The target is the MSP domain of vesicle-associated protein 1-1 from Arabidopsis thaliana.

Target sequence: LLTVEPLDLQFPFELKKQISCSLYLTNKTDNNVAFKVKTTNPKKYCVRPNTGVVLPRSTCEVLVTMQAQKEAPSDMQCKDKFLLQGVIASPGVTAKEVTPEMFSKEAGHRVEETKLRVTYV

Starting binder: GMSPEEEEDFFMYPMIEIQEFIQKPPGEEEFEEHLRRLVERNAHRVTTRRMKRRFRRFLEEQYREFMKDYRKREFLKYLQ

Predicted structure:
Amino acid sequence: LLTVEPLDLQFPFELKKQISCSLYLTNKTDNNVAFKVKTTNPKKYCVRPNTGVVLPRSTCEVLVTMQAQKEAPSDMQCKDKFLLQGVIASPGVTAKEVTPEMFSKEAGHRVEETKLRVTYV
Amino acid sequence: GMSPEEEEDFFMYPMIEIQEFIQKPPGEEEFEEHLRRLVERNAHRVTTRRMKRRFRRFLEEQYREFMKDYRKREFLKYLQ
């Protein structure tokens, strides 16, 4: 549904500083595609927008900001992961109308998932 | 059995579920029930002795971290 670039979020790590990284979501379909960005560590990141709708054949930019960190891991490895979920949205569905249930596999929706990793550079 | 890479990917989903659940902070009983449901949903994938130990440790850690926050919240209610 969506091409997600990059799959490896690279943060030029600096202590006590917010650092941003961009994701680009390209809708390869002729349908609206709703998306949601999830993470294993939601307190550490601000994702804007974290939900939305990408129009057919269009690209959306998502800004991921890592909040200021007081300490660095000794091995400079980040264990955090991100999950990008995408679903076909009906015509006319706006970003404001995107609900968490749309991304529920338990509710029977066809949810395409892309796993993203984090690298400190 | 799972490869080491599949095992690491496995824990991403339970972690995300727990993090979303605690954002609307639950009571202790609600959190315990959530963890029980998480065990039930994942039982078919947690089949080896190694994975059962890892999953148990994961749940114990999440419970301990939740209880730290829960006890702090309960204590602060008495100060108000």
């Amino acid at each position: 549904l969506l091409t997600v670039e990059p799959l490896d979020l690279q943060f030029p790590f600096e202590l006590k500083k917010q650092i941003s990284c961009s994701l680009y979501l390209t809708n390869k379909t002729d349908n609206n595609v709703a998306f949601k960005v999830k993470t294993t560590n939601p307190k550490k990141y601000c994702v804007r927008p974290n939900t939305g709708v990408v129009l057919p054949r269009s690209t959306c930019e998502v800004l991921v900001t890592m909040q200021a960190q007081k300490e660095a891991p000794s091995d400079m490895q980040c264990k955090d992961k991100f999950l990008l979920q995408g679903v076909i949205a009906s015509p006319g569905v706006t970003a404001k109308e995107v609900t968490p249930e749309m991304f529920s596999k338990e509710a029977g929706h066809r949810v395409e998932e892309t796993k993203l990793r984090v690298t400190y550079v | 059995g799972m490869s080491p890479e599949e095992e690491e990917d496995f824990f991403m989903y339970p972690m995300i579920e727990i993090q979303e659940f605690i954002q609307k902070p639950p009571g202790e009983e609600e959190f315990e029930e959530h963890l029980r449901r998480l065990v039930e949903r994942n039982a078919h994938r947690v089949t080896t002795r190694r994975m059962k130990r890892r999953f148990r440790r994961f749940l114990e850690e999440q419970y301990r971290e939740f209880m730290k926050d829960y006890r702090k919240r309960e204590f602060l209610k008495y100060l108000q």

All structures and binding outcomes here are computed predictions, and none comes from an experiment.

Q: What does M15E+R41K, in the binder's first and second helices, do to the starting design?

A: Predicted binding is far weaker. Binder M15 rested against target T40, and binder R41 only grazed target E106. The variant cannot be placed reliably, so it has no contacts to show which swap matters. The start remains the reference, the best design so far, on which each variant is built.

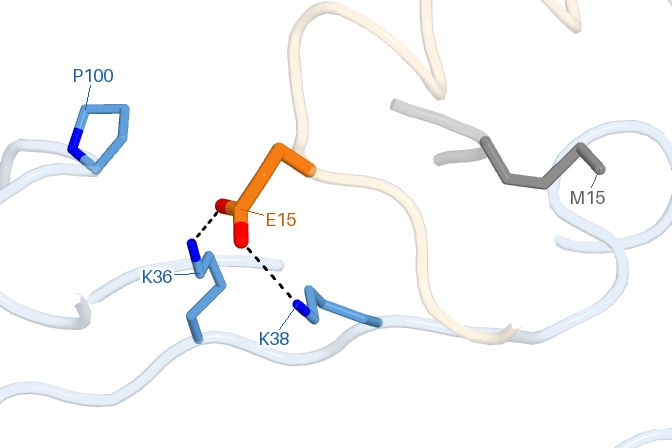
M15E with the old binder laid onto the new pose, showing the old side chain in gray, the new in orange, and target K36, K38 and P100 in blue. Each close-up shows one of several predicted models, with close polar atoms joined by dashes; a bond that most other predictions lack is treated as absent in the text.

Q: How does K24Q, in the binder's first helix, compare?

A: Predicted binding is essentially unchanged, and the reference stays. Neither side chain holds on to the target. Elsewhere, binder E20 gains a salt bridge to target K36 while binder Y13 stops packing against target E113, shifts that may offset each other.

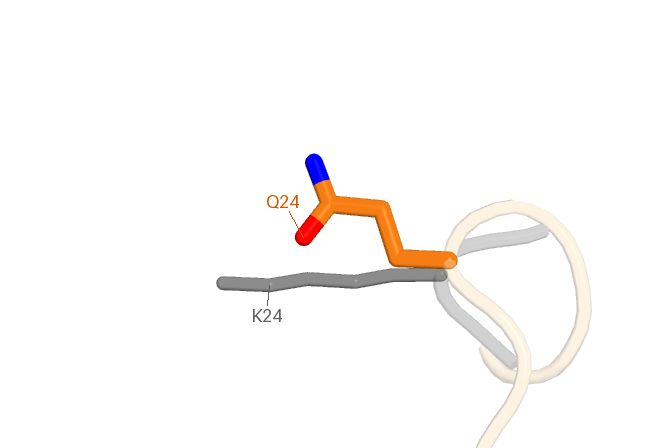
K24Q, with no target residue near enough to draw.

Q: What follows from Y13K+H34F+E74M+Y78F, spread over all three binder helices?

A: Predicted binding is probably weaker, so the swaps are dropped. Binder Y13 lay against target L83, E113 and K115 and hydrogen-bonded to E113. Lysine forms a salt bridge with E113 but gives up that packing and sits near the like charge of target K105. Binder E8 also gains a salt bridge to target K81. Losing the ring is a plausible cause, although the other three swaps, all off the interface, could contribute.

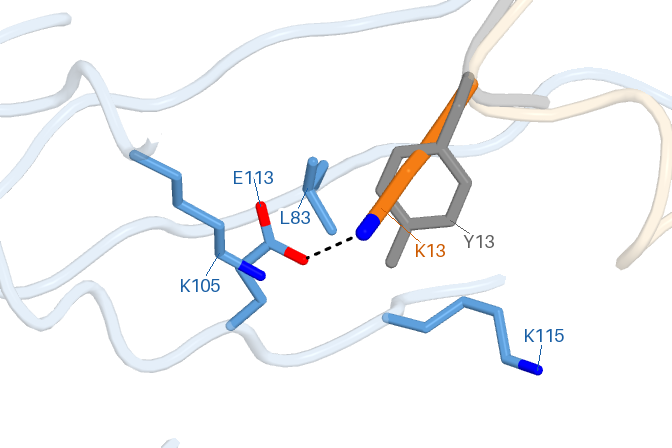
Y13K beside target L83, K105, E113 and K115.

Q: What is the effect of F21V, in the first helix?

A: There is little change in predicted binding, and the swap is not kept. Neither the ring nor the smaller valine makes lasting contact with the target.

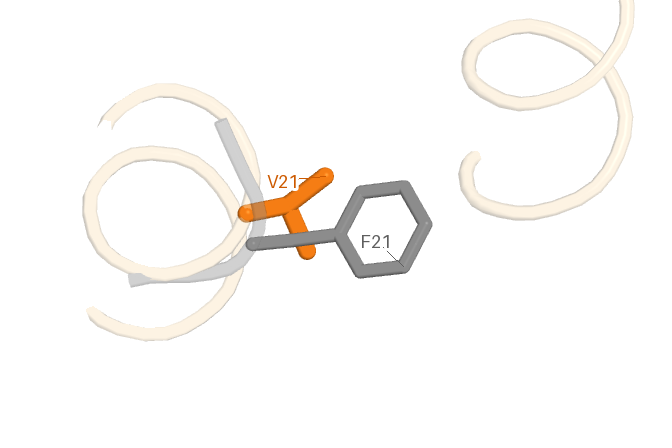
F21V, with no target residue in drawing range.

Q: How does the first-helix variant M12T+Y13H+I16N+Q19G fare?

A: It gives far weaker predicted binding, and the reference stands. Binder M12 had touched target T40, K81 and K115, while binder I16 covered target K38, T39, T40 and L83. Binder Y13 also reached L83, and binder Q19 met target P42. No dependable binding arrangement emerges after the swaps. Smaller or more polar side chains probably strip away nonpolar packing, and glycine may loosen the helix, but the effects cannot be separated.

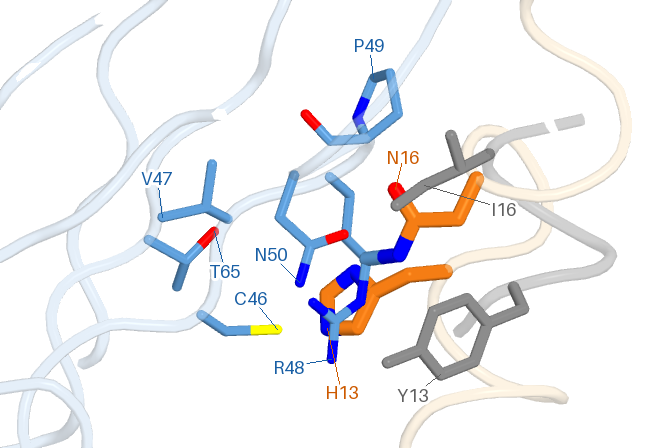
I16N and Y13H with the old binder laid onto the new pose, near target C46, V47, R48, P49, N50 and T65.

Q: What happens with E32R, a charge reversal in the binder's second helix?

A: Predicted binding is slightly stronger, and this variant becomes the reference. Position 32 has no stable target contact before or after, but binder D69, in the third helix, gains a salt bridge to target K43. Any benefit is presumably indirect.

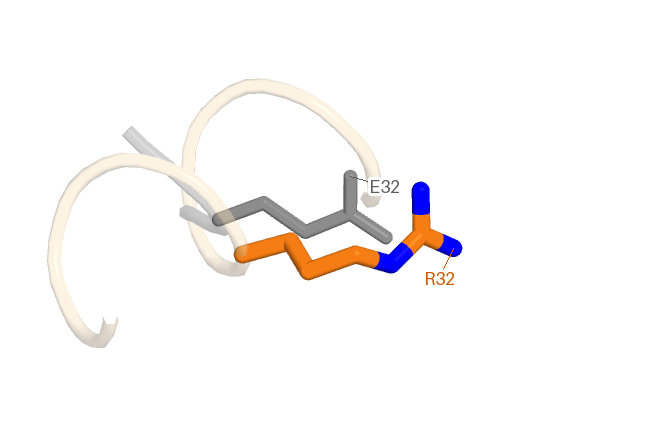
E32R, with no target residue close enough to show.

Q: What does M12E+Y13F+I16L+E20Y do in the first helix?

A: Predicted binding becomes far weaker, so the reference is retained. The variant has no trustworthy placement, leaving only the old contacts as clues. Phenylalanine lacks the hydroxyl that binder Y13 can offer target E113, and tyrosine cannot replace binder E20's salt bridges to target K36 and K38. Binder M12 and I16 also supplied packing that their replacements may disturb. Any of these could contribute.

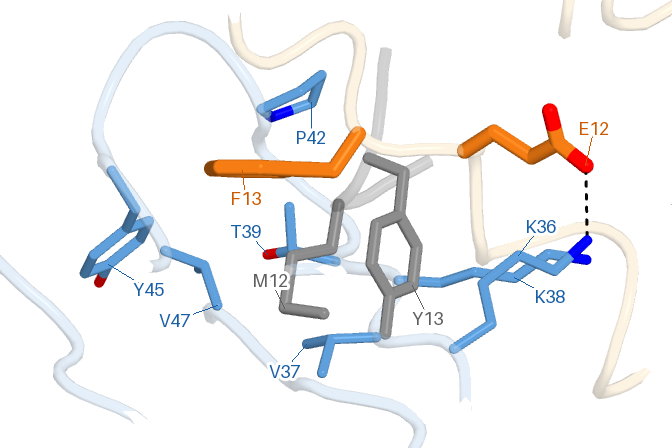
Y13F and M12E with the old binder laid onto the new pose, near target K36, V37, K38, T39, P42, Y45 and V47.

Q: How does F21V behave now that the binder carries R32?

A: Predicted binding stays about level, and F21 remains. Position 21 is still off the interface, and a new contact between binder M12 and target T40 brings no evident benefit.

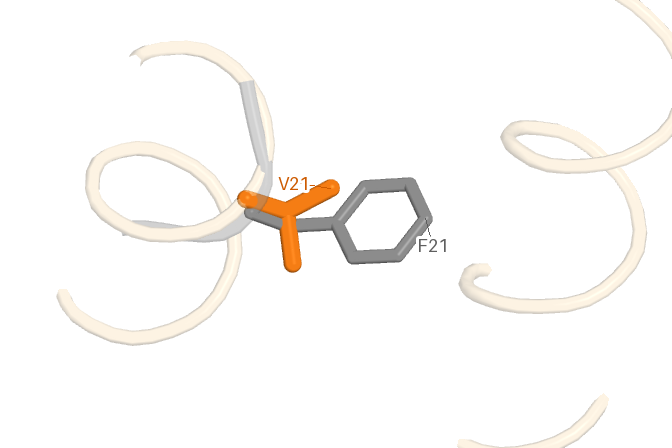
F21V in the R32 binder, with no target residue near enough to draw.

Q: What comes of P14A+F75L, in the first and third helices?

A: Predicted binding is stronger, and both swaps enter the reference. Neither position steadily touches the target, but binder E5 gains a salt bridge to target K115 as binder Y13 loses its packing there. Proline disrupts helical hydrogen bonding, so alanine may steady the binding helix, though this pair does not isolate that effect.

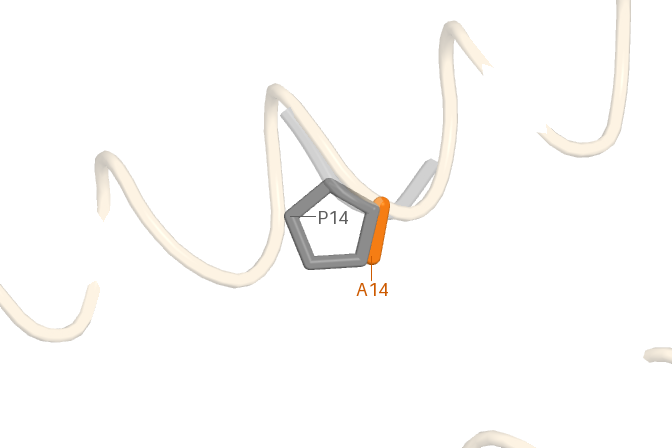
P14A, with no target residue in drawing range.

Q: How does P25R+E40R+E60R+E74M, in a binder loop and the second and third helices, compare?

A: The result is stronger predicted binding, and all four swaps carry forward. The contacts do not explain it, since none of these positions engages the target consistently, before or after. The binder's net charge shifts markedly in the positive direction, which might alter its fold or its long-range electrostatics.

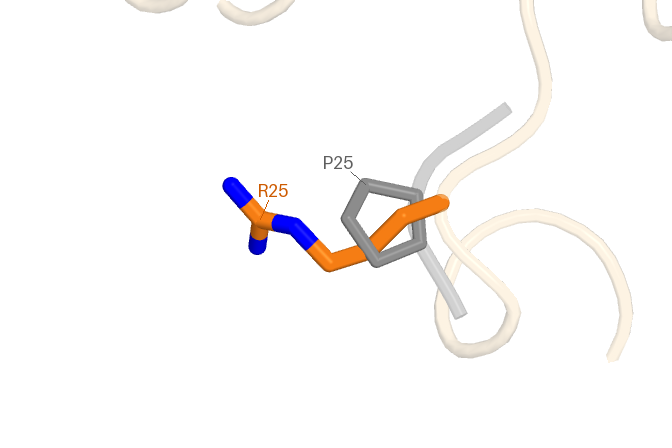
P25R, with no target residue close enough to show.

Q: What about R41K+L75F, in the second and third helices?

A: Predicted binding hardly moves, and the reference holds. Neither position has a lasting target contact in either form. Restoring F75 at no apparent cost hints that P14A mattered more in the earlier pair, although R41K clouds the comparison.

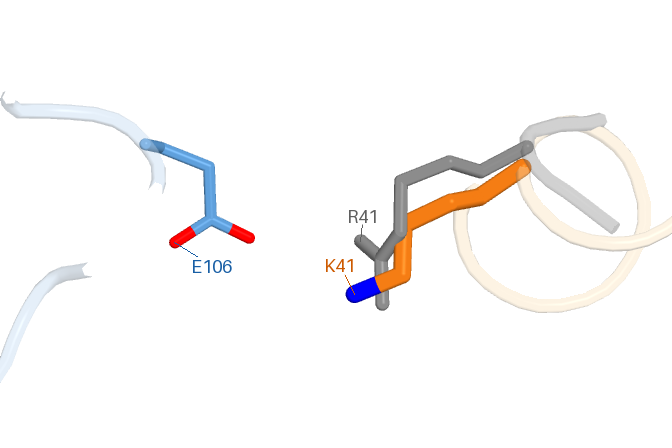
R41K beside target E106.

Q: What does F21V+Y63L, replacing rings in the first and third helices, do?

A: It leaves predicted binding much the same and is not adopted. Both positions lie off the interface. The salt bridges from binder E20 to target K36 and from binder D69 to target K43 disappear, suggesting that neither is essential.

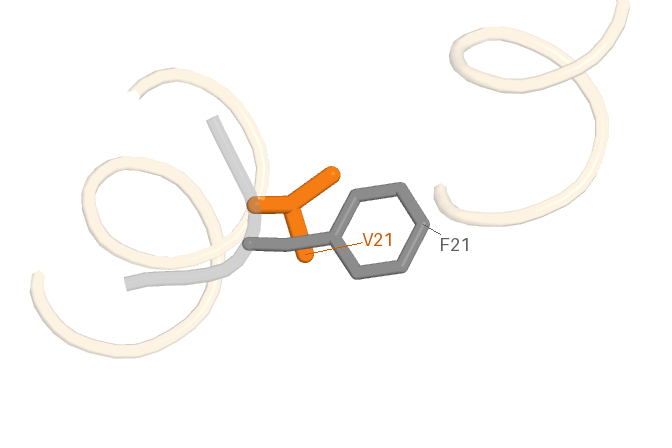
F21V, with no target residue near enough to draw.

Q: How does M12F+A14M+M15E+I16L, all in the first helix, turn out?

A: Predicted binding is weaker, and the swaps are discarded. Binder F12 keeps methionine's contacts with target K81 and K115 and adds T40, F82 and L83. Binder E15 and L16 touch the same residues as their predecessors, while position 14 stays off the interface. Binder Q19 and D69 gain packing on target T40 and K43, respectively.

However, target K115 loses its salt bridge with binder E5 and its packing with binder D9, and binder E20 no longer packs against target K38. Reshaping the middle of the helix may compromise the contacts on either side, though no single swap can be blamed.

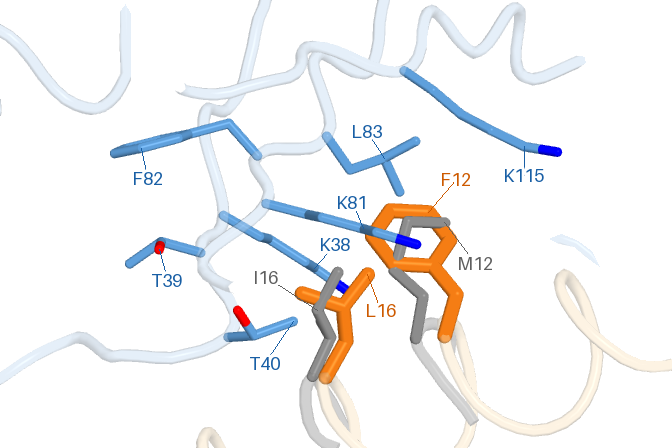
M12F and I16L among target K38, T39, T40, K81, F82, L83 and K115.

Q: What is the effect of E33R, a charge reversal in the second helix?

A: Predicted binding is about the same, so the swap is left out. Neither residue makes steady contact with the target, and added positive charge evidently does not help everywhere.

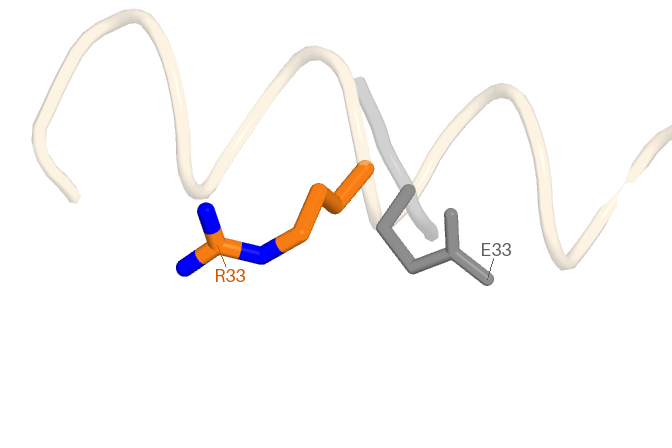
E33R, with no target residue in drawing range.

The best design overall carries P14A+P25R+E32R+E40R+E60R+E74M+F75L. Its predicted binding is far stronger than the start's, and its interface is modelled with moderate confidence.

Final binder: GMSPEEEEDFFMYAMIEIQEFIQKRPGEEEFREHLRRLVRRNAHRVTTRRMKRRFRRFLREQYREFMKDYRKRMLLKYLQ

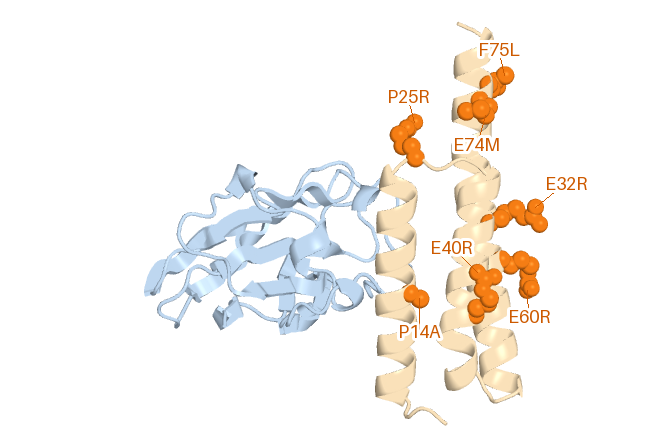
The whole final complex, with the target pale blue, the binder pale orange and side chains that differ from the start as orange spheres.

The predictions favor a binding helix with a largely nonpolar middle, flanked by acidic side chains that meet the target's lysines. In the middle, binder I16 covers target K38, T39, T40 and L83, binder M12 lies against target K81 and K115, and binder M15 meets target T40. Binder Y13 offers a ring to target L83 and a hydrogen bond to target E113. On the flanks, binder E5 and D9 pair with target K115, and binder E20 with target K36 and K38. Binder Q19 and Q23 rest on target P42, while binder D69 adds an apparently dispensable salt bridge to target K43.

The predictions disfavor remodelling that middle, whether with small polar residues, charges or extra bulk, although these were tried only in combinations. More contacts at one position need not mean stronger predicted binding. Every predicted gain comes from swaps outside the contact surface, in variants that remove a proline from the binding helix or replace certain glutamates with arginine.